Client: The target is the DUF1772 domain-containing protein from Mizuhopecten yessoensis: MEKEMVGEICKVSATAFCGLFAGSALGSNYTTMPALMKIEDTSALRVGWKHHFLLGAKMMPCLALGSMLSGGVACYLDNTDAKYYWLAGAGCMAFILPYTKAVMLSDIHKLLKDDVIEERGADWVRENINTWDKRHFVRSMASTVGFGIFLYALYNRK

The starting minibinder is: DEEDDEDEFEEIEEEFKEEAKKLLKILEKILKKVMKKSKGGNPEDKELLILLKILILYAMYFIFF

The two are predicted to dock like this:
């Protein structure tokens, strides 16, 4: 009874955390970043991007961790073939961490330096903020795929 | 101040690290209770807590190096 309740809570939690991650990430790609990129002053654009990034850095890792921990528990406790859907969804969320470190983090650190425009030029900064948005979209797609997998598993749970 | 933004990012990373450590400590307490109550615990429960510990360490590694 206790394990069955924990398993069900984890299935719902994994799906909820993943959906919140995917919604927030797509919101960045489809609303926040297009709005910021309309700013013609690159210094103002960088300040806007910086705060968007730093606020996201507080929330998004927590959502990803919550989803992948809950999904891992759901997978382990599931005694049916459906366990592999929980594994796949948790894997999508787990992928985001090494992807961010390997693909995004170096350029993020460069963009966070206060003298980046002076050192690298306004064109470089604007292009690399745009590149960050495109690389972030990969995270958005990974979480959306994970969300779809979790939703399918949740709808078909018995 | 050219390093303020990186300092803020590092502070955010440290806050997440501290919360992950708290979660890990809670899981270790739960594991110890399970082992004590079940005289070595149900193997399934022990494996689950070890899995959770590994996943938390995985996340900490990729966020913090």
């Amino acid at each position: 009874m206790e394990k069955e309740m924990v398993g069900e809570i984890c299935k719902v939690s994994a799906t909820a955390f993943c959906g919140l991650f995917a919604g927030s990430a797509l919101g960045s790609n489809y609303t926040t970043m297009p709005a910021l990129m309309k700013i013609e002053d690159t210094s103002a654009l960088r300040v806007g991007w910086k705060h968007h990034f730093l606020l996201g850095a507080k929330m998004m890792p927590c959502l990803a961790l919550g989803s992948m921990l809950s999904g891992g528990v759901a997978c382990y406790l599931d005694n049916t073939d459906a366990k592999y859907y929980w594994l796949a969804g948790a894997g999508c969320m787990a992928f985001i961490l090494p992807y961010t470190k390997a693909v995004m983090l170096s350029d993020i650190h460069k963009l966070l330096k206060d003298d980046v425009i002076e050192e690298r030029g306004a064109d470089w900064v604007r292009e690399n903020i745009n590149t960050w948005d495109k690389r972030h979209f990969v995270r958005s797609m990974a979480s959306t795929v994970g969300f779809g997998i979790f939703l399918y598993a949740l709808y078909n749970r018995k | 101040d050219e390093e303020d933004d990186e300092d803020e990012f590092e502070e955010i990373e440290e806050e997440f690290k501290e919360e992950a450590k708290k979660l890990l400590k809670i899981l270790e307490k739960i594991l110890k209770k399970v082992m004590k109550k079940s005289k070595g615990g149900n193997p399934e429960d022990k494996e689950l807590l070890i899995l959770l510990k590994i996943l938390i360490l995985y996340a900490m590694y990729f966020i913090f190096f």

Consultant: All structures and binding outcomes here are a model's predictions, not laboratory measurements.

Client: What about binder mutations D to S at position 5, E to Y at position 6 and K to N at position 22? D5 forms salt bridges with target R46 and K50, E6 grazes target H109, and K22 has no steady partner.

Consultant: By the model, this mutant is about as likely to bind, so the starting design remains the baseline. S5 hydrogen-bonds to target K50 and D114, and Y6 rests against H109 and K113, perhaps offsetting the lost salt bridges.

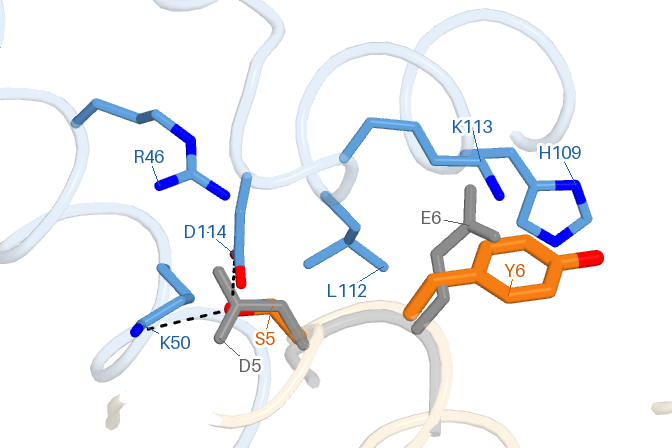
Binder D to S at position 5 and E to Y at position 6 (old gray, new orange), with target K50, H109 and D114 (blue). Throughout, dashed lines are the polar contacts of just the one model drawn; a bond that most other predictions lack is treated as absent in the text.

Client: Take D to S at position 4, E to A at position 47 and A to L at position 59. D4 lies near target D114, E47 hydrogen-bonds to Y76, and A59 brushes L65, M68 and L97.

Consultant: The model rates it less likely to bind and cannot place it reliably. Losing the hydrogen bond or crowding position 59 could be responsible.

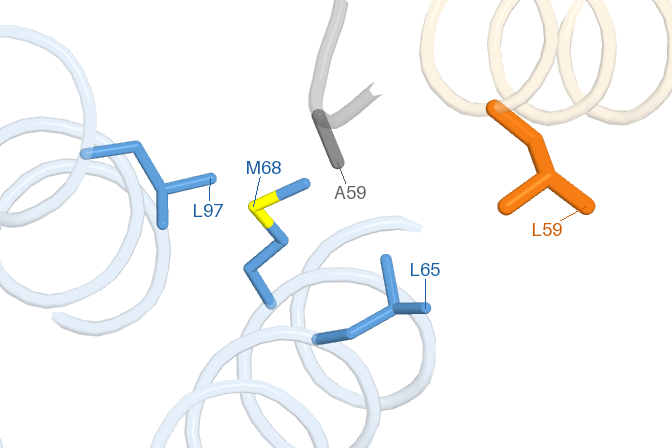
A to L at position 59, overlaid on the baseline pose, with target L65, M68 and L97.

Client: And D to S at position 5, L to M at position 23 and K to E at position 33? D5 pairs with target R46 and K50, L23 skims L69, and K33 has no regular contact.

Consultant: This one is more likely to bind, by the model, and becomes the baseline. S5 hydrogen-bonds to target D114, while M23 reaches L65 and L69. Since S5 also appears in the neutral mutant, the added hydrophobic packing may matter more.

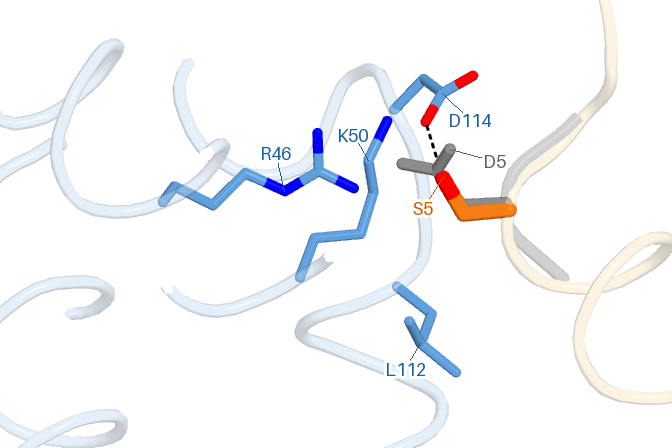
D to S at position 5, with target R46, K50, L112 and D114.

Client: How about S to W at position 5, M to Q at position 23 and L to W at position 27? S5 bonds to target D114, M23 lies against L65 and L69, and L27 grazes V73.

Consultant: Binding is predicted to be less likely, with no dependable pose. The tryptophans may be too bulky, and polar glutamine may suit the leucines poorly.

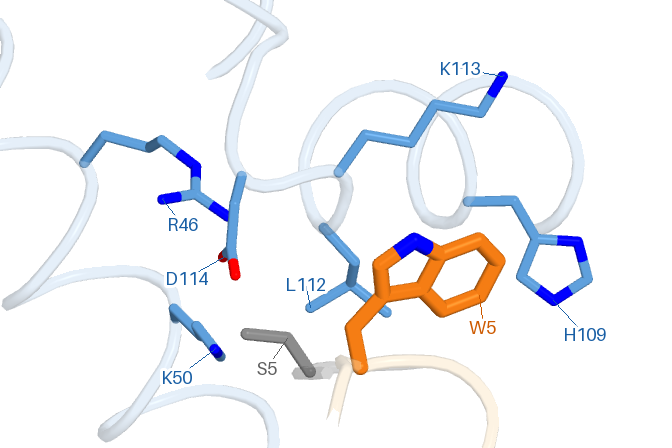
S to W at position 5, with target K50, L112 and D114.

Client: Consider A to E at position 20, K to L at position 37 and L to I at position 48. A20 just reaches target L65, K37 skims M1 and E2, and L48 meets Y76.

Consultant: The model finds it far less likely to bind, and its placement is uncertain. A charge beside hydrophobic target L65 is one plausible cause.

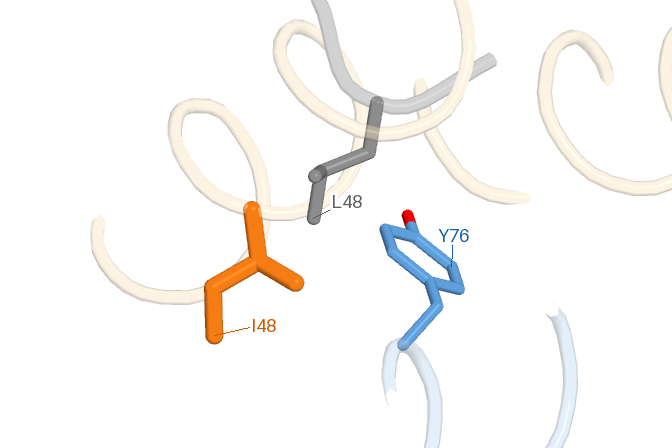
L to I at position 48, overlaid on the baseline pose, with target Y76.

Client: What of E to Q at position 3, M to Q at position 23 and K to W at position 37? E3 and K37 only brush the target, while M23 contacts its L65 and L69.

Consultant: It is less likely to bind, by the model, and has no trustworthy pose. Both mutants carrying Q23 fall back, suggesting a hydrophobic preference there.

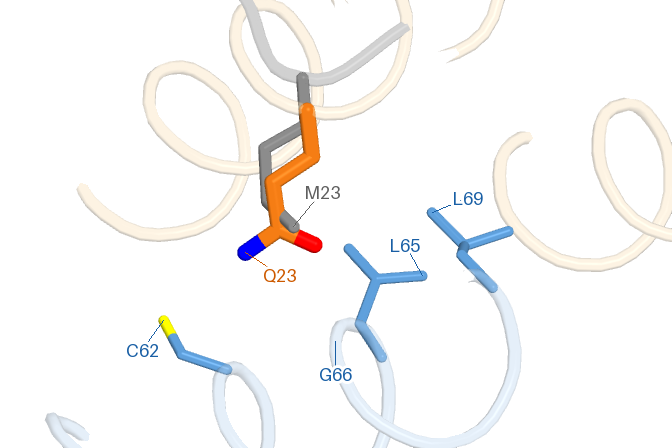
M to Q at position 23, with target L65 and L69.

Client: Suppose F to W at position 16, L to T at position 52 and F to Y at position 65. F16 covers target P61, C62 and L65, L52 touches V73, and F65 has a backbone hydrogen bond with K101.

Consultant: The predicted chance of binding hardly changes, so the baseline stays. The pose shifts, W16 and Y65 keep those contacts, and T52 loses its own. Position 16 apparently accommodates a larger ring.

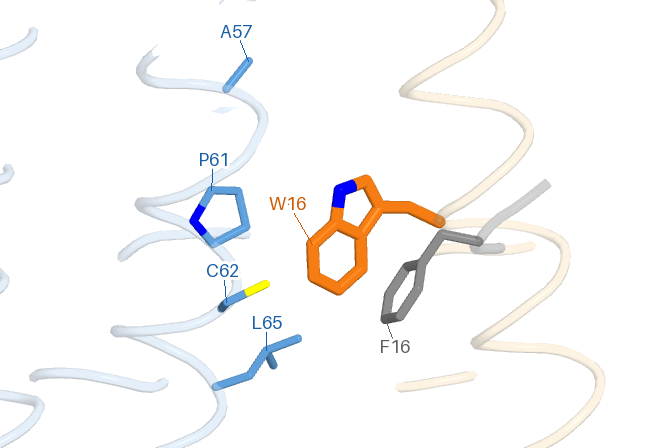
F to W at position 16, the old binder overlaid on the new pose, with target P61, C62 and L65.

Client: Then E to M at position 19, L to I at position 55 and Y to F at position 61? E19 has no steady partner, L55 meets target M68, and Y61 rests on K101.

Consultant: The model makes this mutant far more likely to bind, and it is the new baseline. M19 reaches target C62, I55 spans M68 and L69, and F61 has a backbone hydrogen bond with K101. Fuller hydrophobic coverage probably helps, though no single mutation can be credited.

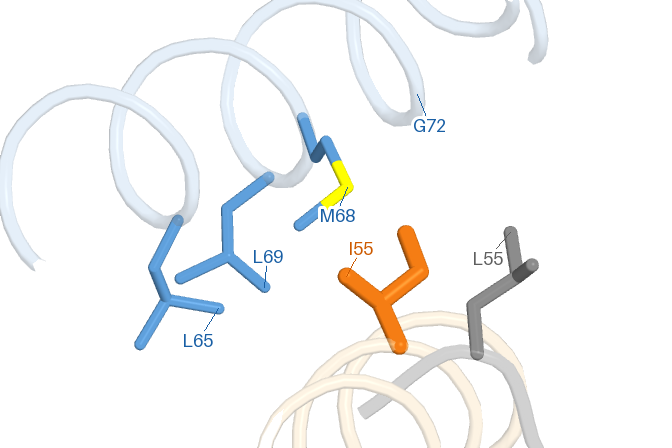
L to I at position 55, with target M68 and L69.

Client: What about E to H at position 2, A to K at position 59 and F to R at position 65? Only A59 touches the target, lightly, at L65, M68 and L97.

Consultant: Predicted binding becomes far less likely. R65 gains a backbone hydrogen bond with target K101, but the pose shifts and binder E44 and E47 lose contacts with Y76. Lysine may be unwelcome in the nonpolar surroundings of position 59.

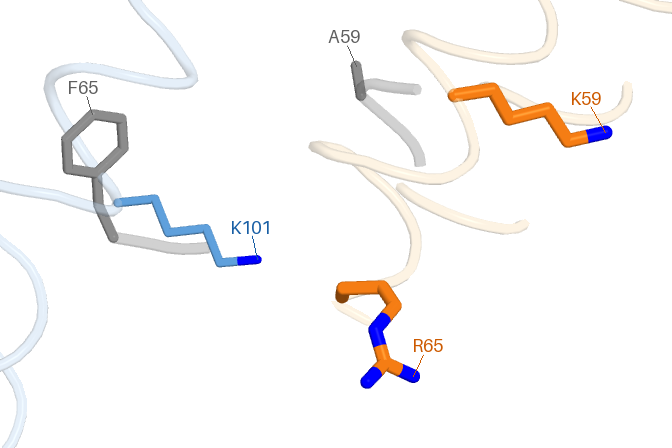
F to R at position 65 and A to K at position 59, the old binder overlaid on the new pose, with target K101.

Client: Take E to T at position 6, E to Q at position 8 and F to A at position 64. E6 hydrogen-bonds to target H109, E8 leans on L54, and F64 has no lasting contact.

Consultant: More likely to bind, by the model, so these carry forward. T6 only grazes target H109, Q8 stays on L54, and A64 remains free. The contacts do not explain the gain.

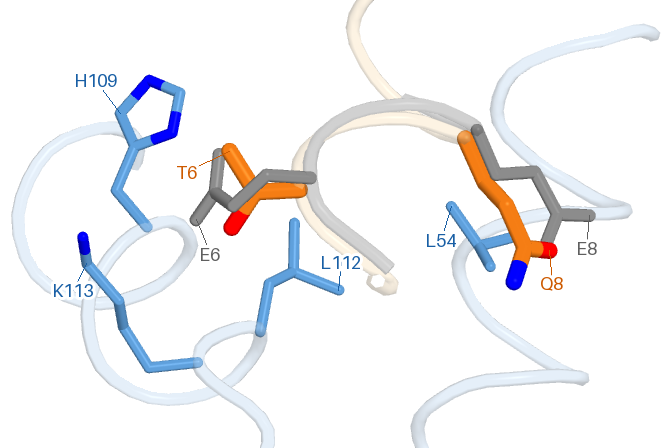
E to T at position 6 and E to Q at position 8, with target L54 and H109.

Client: And I to Y at position 12, N to Q at position 42 and I to V at position 63? I12 nestles against target L54, A57 and K58, N42 brushes K3, and I63 touches P61.

Consultant: Here the model judges binding less likely. Q42 and V63 keep their contacts, but Y12 loses target A57, so a ring may fit less snugly than isoleucine.

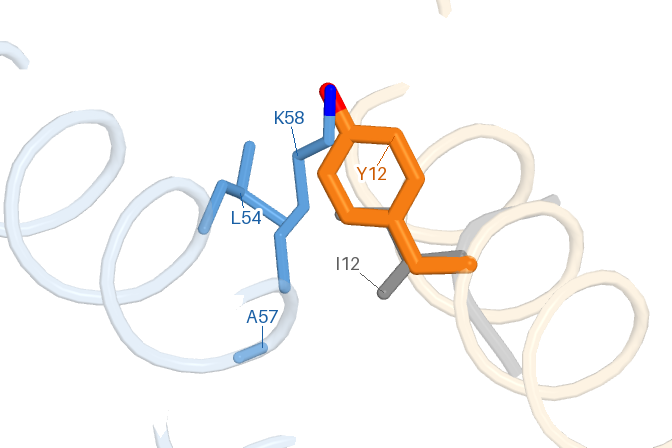
I to Y at position 12, with target L54, A57 and K58.

Client: Consider F to E at position 9, I to V at position 56 and A to S at position 59. F9 sits among target F53, L54, A57, L105, H109 and L112, I56 meets L69, and A59 skims L65.

Consultant: It is far less likely to bind, by the model, with no convincing pose. Putting a charge into the largely hydrophobic pocket around position 9 is probably costly.

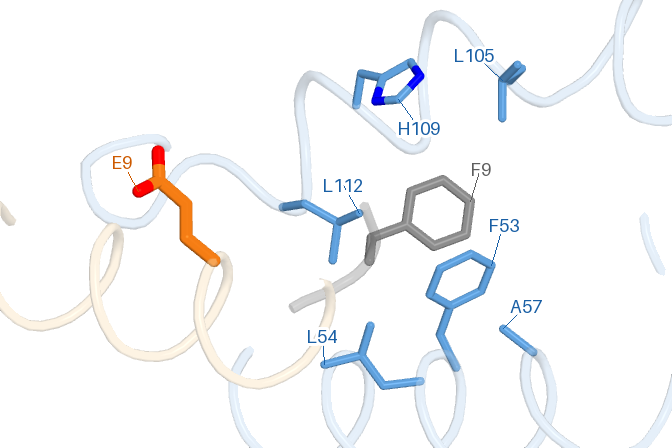
F to E at position 9, overlaid on the baseline pose, with target F53, L105 and L112.

Client: How about F to A at position 9, F to L at position 16 and E to K at position 44? F9 fills that pocket, F16 covers target P61, C62 and L65, and E44 forms a salt bridge with K3.

Consultant: The predicted likelihood of binding falls steeply, and the pose is unresolved. Smaller side chains may leave gaps, and K44 could repel target K3.

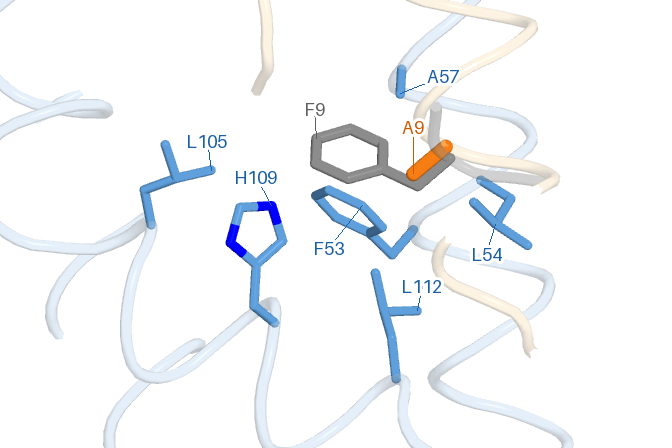
F to A at position 9, with target F53, L105 and L112.

Client: Suppose E to R at position 47, L to A at position 48 and Y to E at position 58. E47 and L48 contact target Y76, while Y58 lies on M68 and hydrogen-bonds to the A94 backbone.

Consultant: The model considers it far less likely to bind and offers no firm placement. Trading a ring for a charge beside target M68 may hurt, as may shrinking L48.

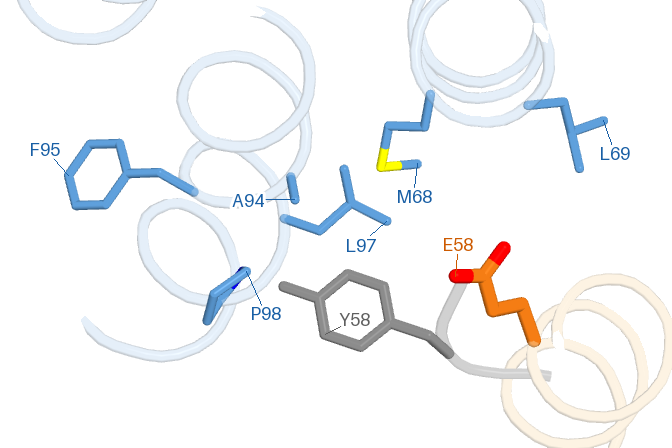
Y to E at position 58, overlaid on the baseline pose, with target M68 and A94.

Client: What of Q to H at position 8, E to P at position 44 and A to L at position 59? Q8 touches target L54, E44 engages K3 and Y76, and A59 brushes L65, M68 and L97.

Consultant: Binding is far less likely, by the model. H8 and L59 make only glancing contact, P44 makes no steady one, and binder D45 also loses target K3. Proline removes a charge and may distort the start of the second helix.

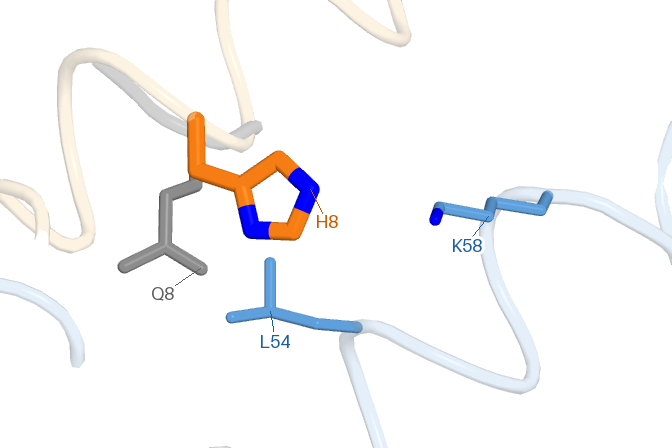
Q to H at position 8, with target L54 and K58.

Client: Then T to L at position 6, I to E at position 12 and E to L at position 47? T6 grazes target H109, I12 contacts L54, A57 and K58, and E47 bonds to Y76.

Consultant: This mutant is predicted to be far less likely to bind, without a reliable pose. E12 probably suits the nonpolar contacts poorly, and leucine's side chain cannot hydrogen-bond to target Y76.

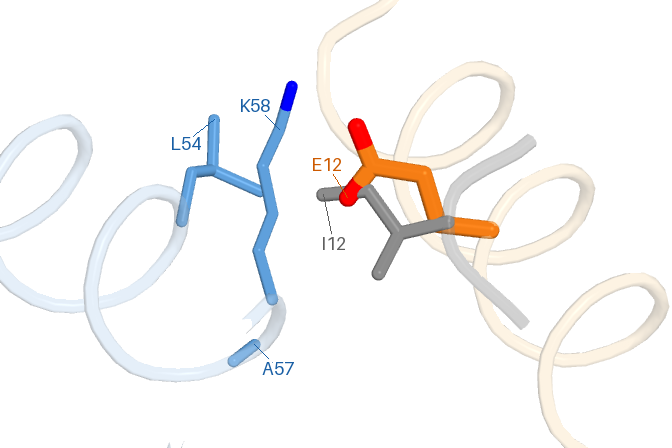
I to E at position 12, with target L54, A57 and K58.

Client: Take F to Y at position 9, K to N at position 22 and E to D at position 28. F9 occupies the pocket by target F53, and the others have no steady partners.

Consultant: The model rates it more likely to bind, making it the baseline. Y9 keeps target F53, A57, L105 and L112, while N22 and D28 stay free. The binder's tail gains contacts, A64 with target T100 and F65 with G56 and M60, which may explain the improvement.

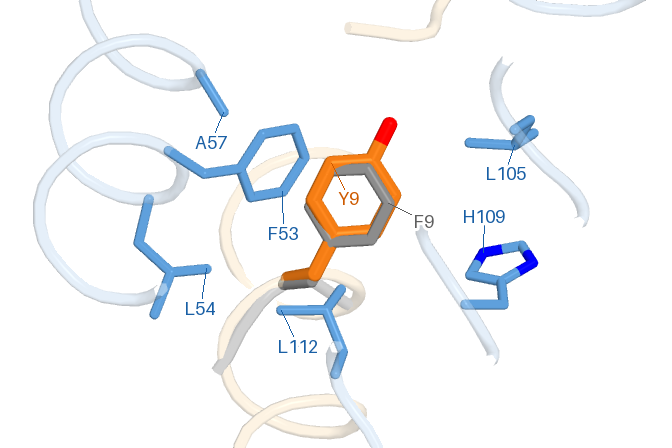
F to Y at position 9, with target F53, A57, L105 and L112.

Client: Which design is best overall?

Consultant: That one, which has a confidently predicted interface and is far more likely to bind than the start, by the model: DEEDSTDQYEEIEEEFKEMAKNMLKILDKILKEVMKKSKGGNPEDKELLILLKIIILYAMFFIAF

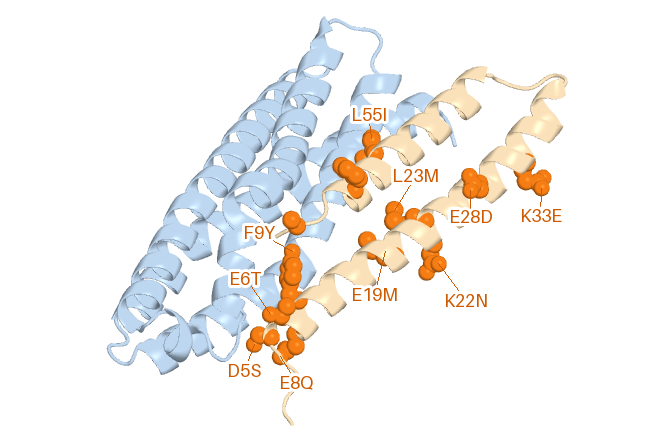
The final complex, target pale blue and binder pale orange, with side chains that differ from the start as orange spheres.

Client: What does this target want from a binder?

Consultant: The predictions favor broad hydrophobic coverage, although mutations come in groups, so individual preferences are inferred. The first helix does best with an aromatic ring at position 9 by target F53 and L105, isoleucine at 12 by A57, and a large ring at 16 over P61. Methionines at 19 and 23 accompany gains.

On the second helix, the predictions favor aliphatic side chains at 48, 55 and 56 along target M68, L69 and V73, and tyrosine at 58 by A94. Acidic residues at 44 and 45 pair with target K3, and glutamate at 47 hydrogen-bonds to Y76.

They disfavor charges at binder positions 9, 12, 20 and 58, glutamine at 23, lysine or proline at 44, and every tested replacement for the small alanine at 59.